The surface the binder covered had two parts: a helix and its adjoining loop, which offered a small hydrophobic patch, and a stretch near the C-terminus where nonpolar side chains lay among aspartates and glutamates. The target was a plasmid pRiA4b Orf3-like domain-containing protein from Ferroplasma, and the binder a 75-residue minibinder.

Target sequence: MFWIQYYYVEEESMQQKKIRIYRFRISMKGRRGIWRKIEIKGDQTFGDLDRMIRISFNLDTFDHLSEFYSGKKWYRSGFGIIKPIGQGEGADLRIDSIGIGTGSKFGYVYDFGSEVHFYITAQQILEEELSDEDFPRVVSENKKKDYYCSDCAASGKKTIASLECYVCSEEMGKSVYLCDKCAESEKHEDHFTGDIME

Starting binder: MKLSKKEMIEILQDLRDFLHHQQAVLPDQVEGLRAYAKENGSKEAQEEAERLLKEFREAKKLYFKYRREYQEVSQ

Folding the sequences together gives this model.
Amino acid sequence: MFWIQYYYVEEESMQQKKIRIYRFRISMKGRRGIWRKIEIKGDQTFGDLDRMIRISFNLDTFDHLSEFYSGKKWYRSGFGIIKPIGQGEGADLRIDSIGIGTGSKFGYVYDFGSEVHFYITAQQILEEELSDEDFPRVVSENKKKDYYCSDCAASGKKTIASLECYVCSEEMGKSVYLCDKCAESEKHEDHFTGDIME
Amino acid sequence: MKLSKKEMIEILQDLRDFLHHQQAVLPDQVEGLRAYAKENGSKEAQEEAERLLKEFREAKKLYFKYRREYQEVSQ
């Protein structure tokens, strides 16, 4: 009797839950040098992927419709419309429910008026043991140009900028880039400062 | 109290979107409230204008707090 329980307990503890991770390369149509590699679990949704694309490419998440599609033409191959904040028919579809394999290619369109299109390739599908790491996640992205903080430059310092001040850029008629410290300063405290688009 | 990378991204995105939306409308709201307060002697309108600005500034401080935390975890 003891041998049966021992084998039963060990066999159960040796079987770990595995998760399926899809690694997608996502690039802008017409600007293939602008890309992200995003990992997402198979049991997550295209709504989750939509949200991560909007975040990682600095797209508006409170406005505009979006849709994933499988063919060359958007209108005949859409997975369903995704509304802002991950709502709508297309948002509930699971990543693992449509037969995506390694090398699968599909599209994504953001903003049905201006039609910003992206190419998506499933580069790898990994099975890993359960992890406490968060998904979806950006695992790599294109190399970005160095931008320098305008406020630091005015005081003779060369500091890498990570943000753009939209108010100052409009006032100056040219891009005004800031480091985090200057973007938080009293001079800009009432200004929106957002990630540099690239 | 430790947040996951996913929770930090969601918070950062919500704060960024709030700040971006507010920048589109807040200058006109504040200017209108201040003009009304001056014309009518309205303490309430002046206080509302300051409340809106304070809300923006507090959200921006929180955004940069989580931005730093996310950078530390993600390096």

Nothing was measured experimentally; all structures and binding effects were computational predictions.

The binder's first helix ran from target Ile55 and Phe62 across to Phe192, while its second lay along the acidic stretch. Each variant was built on the running best, initially this starting design.

I9L+D17P+Q23N altered the first helix, where Ile9 rested on target Ile55, Asp17 hydrogen-bonded to target Thr61, and Gln23 to the backbone of target Phe192. Predicted affinity was far lower than for the running best. No reliable binding arrangement emerged. Proline within a helix breaks backbone hydrogen bonding, making it a plausible culprit, though it was never tested alone.

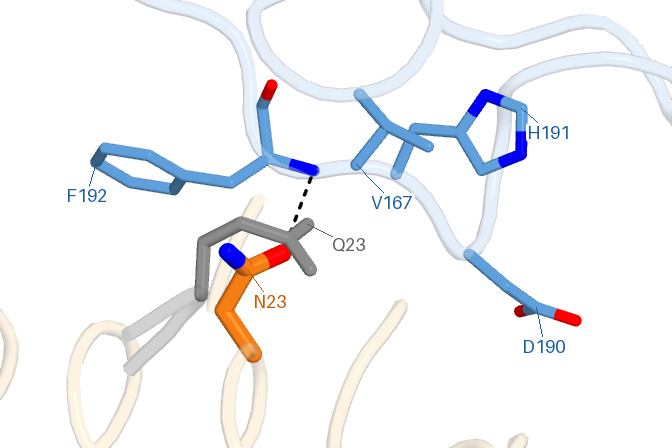
Q23N beside target Val167, Asp190, His191 and Phe192, with the old side chain gray, the new one orange and target residues blue. In every panel, a dashed line is a polar contact in that particular model; some don't hold up in repeat predictions, and the text doesn't count them.

Y63W replaced a second-helix tyrosine that only grazed target Asp195. Think of it as a predicted upgrade to binding. The tryptophan settled against target Leu163 and Asp195, its larger ring probably covering surface that tyrosine could not reach. Binder Phe56 also gained contact with target Phe192, while binder Arg67 lost its packing against target Asp180. Y63W was carried forward.

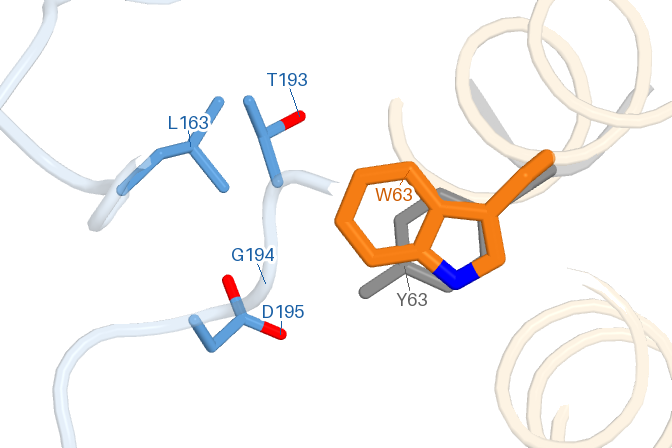
Y63W with target Leu163, Thr193, Gly194 and Asp195.

Q13F+F56N+K60T involved both helices. Gln13 had touched target Ile55 and Thr61, Phe56 lay over target Asp190, His191 and Phe192, and Lys60 hydrogen-bonded to the target backbone at Ala183, His188 and His191. In sum, the prediction was a large setback. The binder could not be placed with confidence. Threonine is probably too short to reach those backbone carbonyls, and asparagine lacks the aromatic face, but the effects could not be separated.

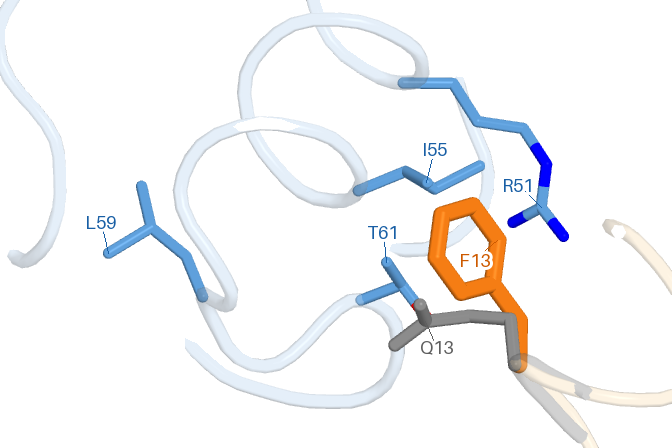
Q13F, overlaid on the earlier pose, near target Arg51, Ile55, Leu59 and Thr61.

D17N changed an aspartate that hydrogen-bonded to target Thr61, touched Phe62 and sat near the like-charged Asp60. This variant probably bound about as strongly as the running best. Asparagine preserved both contacts without the charge, suggesting that the repulsion had cost little. It was not kept.

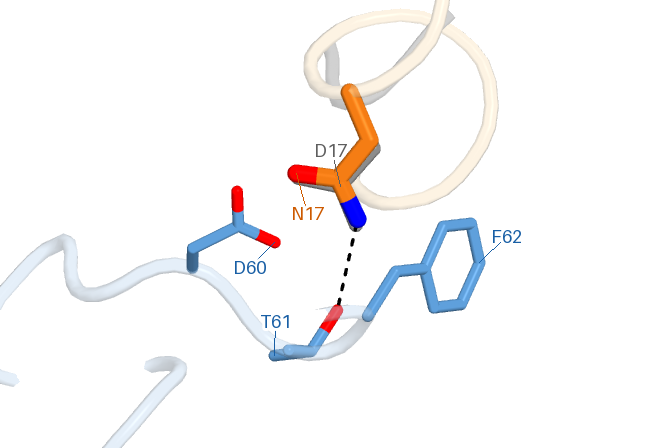
D17N beside target Asp60, Thr61 and Phe62.

In R16S+L19F+R67Q, the original Arg16 and Leu19 both leaned on target Phe192, and Arg67 formed salt bridges with target Asp180 and Asp195. The computed consequence was much weaker binding. No dependable complex was found. Losing those charge pairs while reshaping the surroundings of Phe192 may have been too much at once.

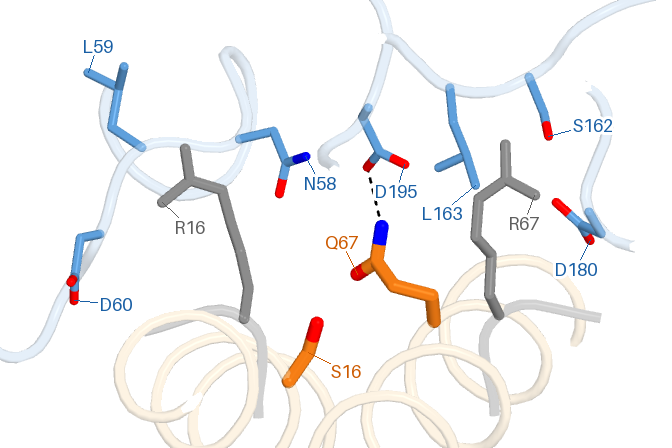
R67Q and R16S with target Asn58, Asp60, Ser162, Leu163, Asp180 and Asp195.

L19M+R57F+R68K changed Leu19 again, along with two arginines: Arg57 paired with target Glu189 and Asp190, and Arg68 with target Glu184. The modeling suggested that this greatly loosened binding, leaving the binder's position uncertain. Of the three, a phenylalanine facing two carboxylates seemed the poorest chemical match.

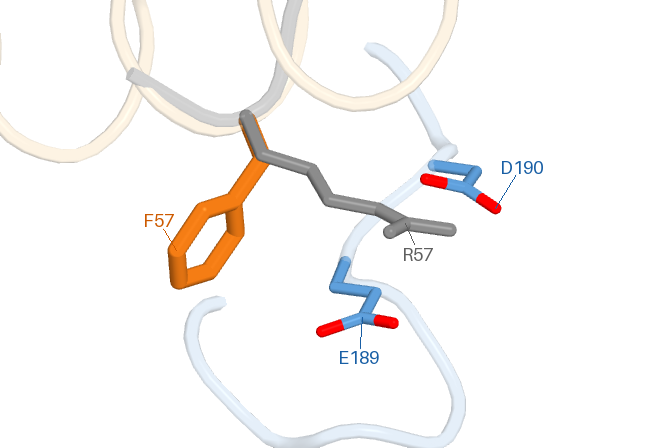
R57F, overlaid on the earlier pose, with target Glu189 and Asp190.

K6L replaced a lysine early in the first helix that brushed target Asp134 and Phe135. Predicted affinity was similar to that of the running best. Leucine only skimmed Asp134, consistent with a peripheral position, and the substitution was set aside.

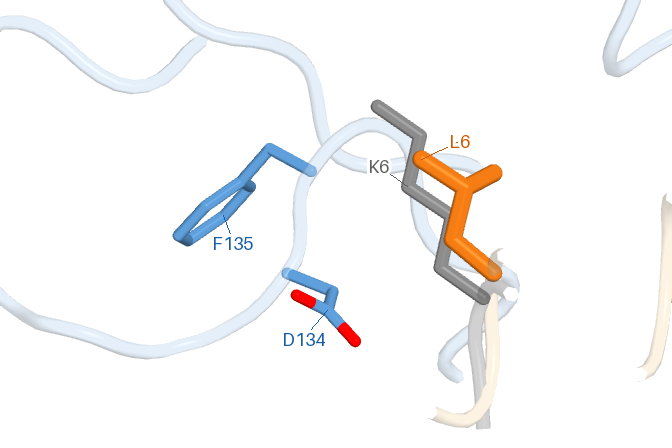
K6L near target Asp134 and Phe135.

Q13R+D17E+F56E altered two of target Thr61's neighbors, Gln13 and Asp17, and the ring lying over target Asp190 to Phe192. Think of this one as a steep downgrade in predicted binding. It gave no trustworthy contacts to inspect. Glutamate at binder position 56 would bring negative charge beside target Glu189 and Asp190, a likely contributor.

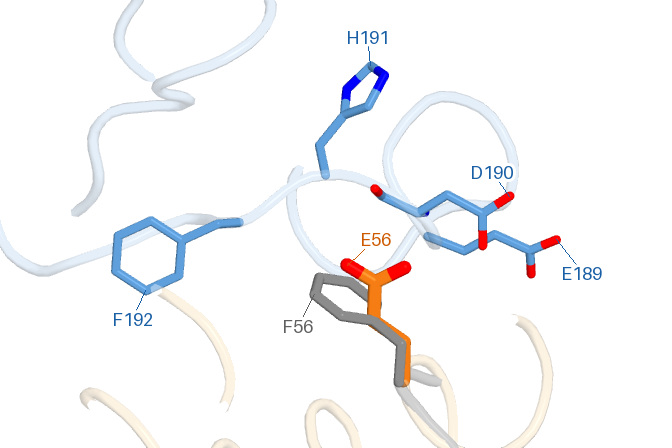
F56E, overlaid on the earlier pose, with target Glu189, Asp190, His191 and Phe192.

S4Y+K6Y+F56H combined another replacement of that ring with changes at Ser4, in the binder's opening loop, and Lys6, both in glancing contact with target Asp134. The computed verdict was a major setback, with no convincing docked arrangement. Histidine is aromatic but smaller and more polar than phenylalanine, so hydrophobicity may matter here, although the tyrosines could also have interfered.

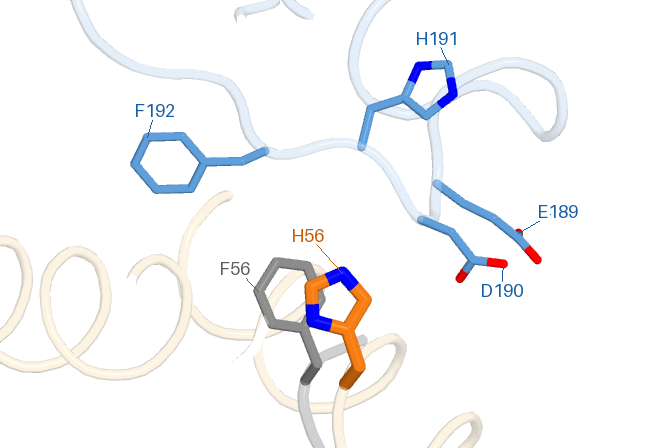
F56H with target Glu189, Asp190, His191 and Phe192.

L19N+F56N+W63S put small polar residues where Leu19 and Phe56 met target Phe192 and Trp63 met target Leu163. The variant probably bound far less strongly. Its placement was unresolved, presumably because so much nonpolar contact surface had been removed together.

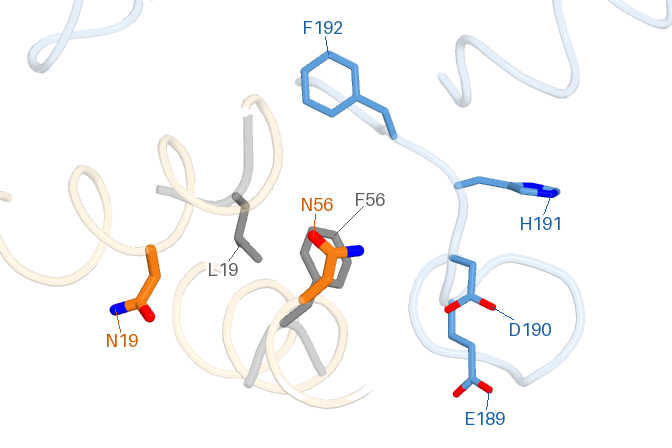
F56N and L19N near target Glu189, Asp190, His191 and Phe192.

K5N+K6H+R67F exchanged two lysines that grazed target Asp134, plus the arginine that bridged target Asp180 and Asp195 and hydrogen-bonded to Ser162. As for the consequences, predicted binding held about level. The binder adopted a different pose, with Phe67 against target Phe192 and neither Asn5 nor His6 making lasting contact. Aromatic packing may have offset the lost salt bridges. The running best was unchanged.

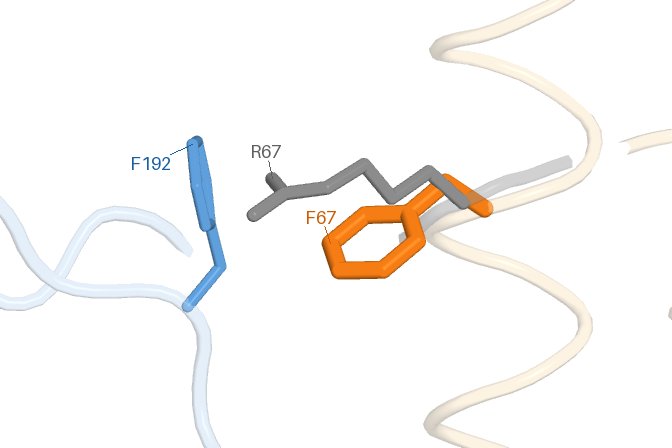
R67F beside target Phe192, with the old binder overlaid on the new pose.

D17R+L19M+F64W changed Asp17 beside target Thr61, Leu19 on target Phe192, and Phe64, which nestled among target Leu163, Asp180, Ala183 and Glu184. The modeling pointed to much looser binding and yielded no credible pose. Tryptophan might have crowded that site, but the other two substitutions could not be cleared.

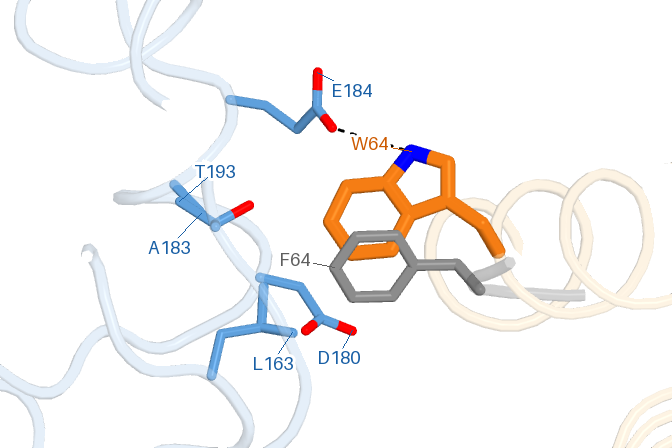
F64W among target Leu163, Asp180, Ala183, Glu184 and Thr193.

A24G removed a first-helix methyl group that had no persistent target contact. Computed affinity was similar to that of the running best. Glycine made no stable contact either, and although binder Phe56 lost touch with target Phe192, that apparently mattered little. Alanine stayed.

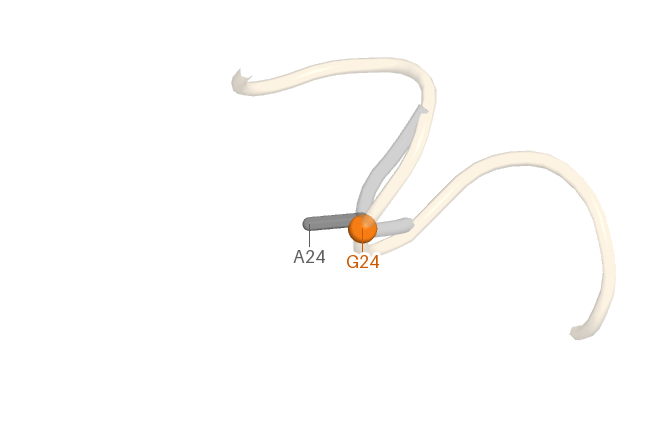
A24G, with no target residue close enough to be drawn.

K6L+I9L+D17N revisited Lys6 near target Asp134, Ile9 on target Ile55, and Asp17 beside target Asp60, Thr61 and Phe62. Think of the combination as an upgrade to predicted binding. Leu6 now rested against Asp134, Leu9 retained Ile55, and Asn17 kept the Thr61 hydrogen bond while shedding the charge repulsion and the Phe62 contact. Since K6L and D17N had each been neutral alone, either I9L or the combination presumably made the difference; the contacts did not say which. All three were carried forward.

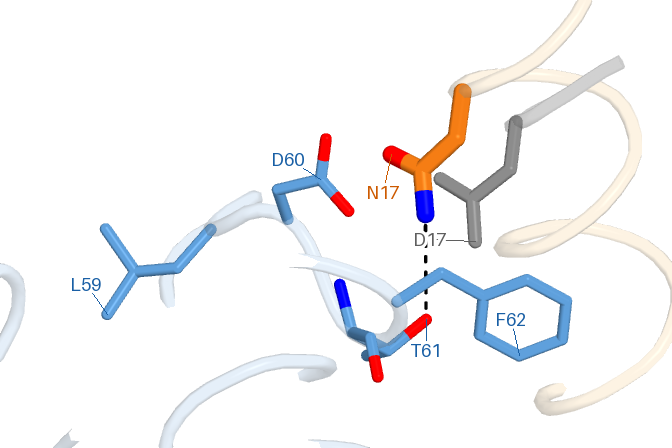
D17N with target Leu59, Asp60, Thr61 and Phe62.

D14M+A24G+P27F again altered the first helix. Asp14 formed a salt bridge with target Arg51 and touched Phe62, whereas Ala24 and Pro27 had no regular partners. In sum, the prediction was a large improvement, and the variant became the running best. Met14 lay against target Phe62, Phe27 covered target Val167 and Phe192, and Gly24 just reached Phe192. Binder Glu10 traded packing on target Arg51 for Ile55 and Thr61, adding a backbone hydrogen bond to Thr61, while binder Asn17 lost its bond to Thr61 and Arg16 left Phe192. Nonpolar contact at both target phenylalanines probably helped, as might removing a helical proline, but no single substitution could be credited.

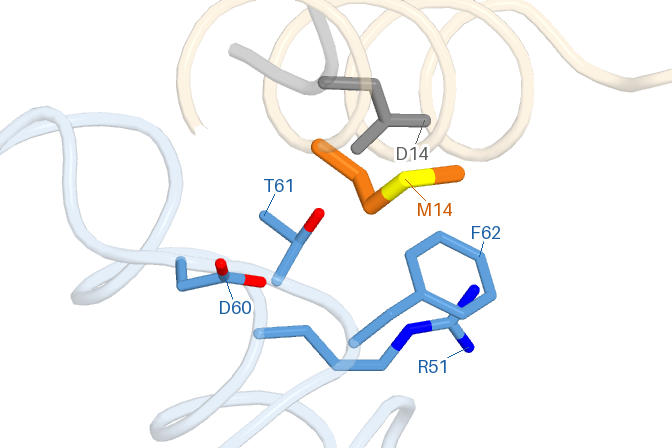
D14M with target Arg51, Asp60, Thr61 and Phe62.

The overall best design carried K6L+I9L+D14M+D17N+A24G+P27F+Y63W. It was predicted to bind far better than the start, with a confidently modeled interface.

Final binder: MKLSKLEMLEILQMLRNFLHHQQGVLFDQVEGLRAYAKENGSKEAQEEAERLLKEFREAKKLWFKYRREYQEVSQ

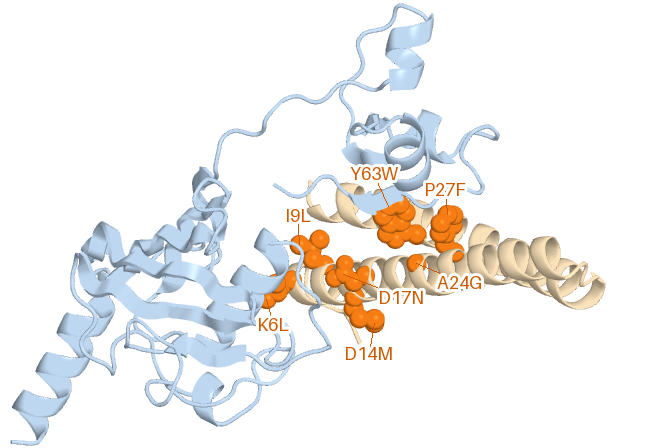
The whole final complex, with the target pale blue, the binder pale orange and side chains that differ from the start as orange spheres.

The predictions favored a binder that covered this target's exposed hydrophobic residues with sizable nonpolar side chains: Met14 on target Phe62, Phe27 on target Val167 and Phe192, Phe56 over target Asp190 to Phe192, and Trp63 and Phe64 around target Leu163. Long basic side chains complemented the surroundings, with binder Arg16, Arg57, Arg67 and Arg68 pairing with target carboxylates and Lys60 reaching the target backbone. Binder Glu10, Gln13 and His20 supplied further hydrogen bonds.

Binder positions 6 and 24 tolerated change, as did position 17 with asparagine, and Arg67 could give way to phenylalanine in a different pose. The predictions argued against polar or acidic residues at position 56, proline within the first helix, and stripping the positive charge from positions 57 and 60. Every variant altering Leu19 also fared badly, although it was not among the final contacts. All of these warnings came from combined substitutions, so they remain inferences about the individual positions.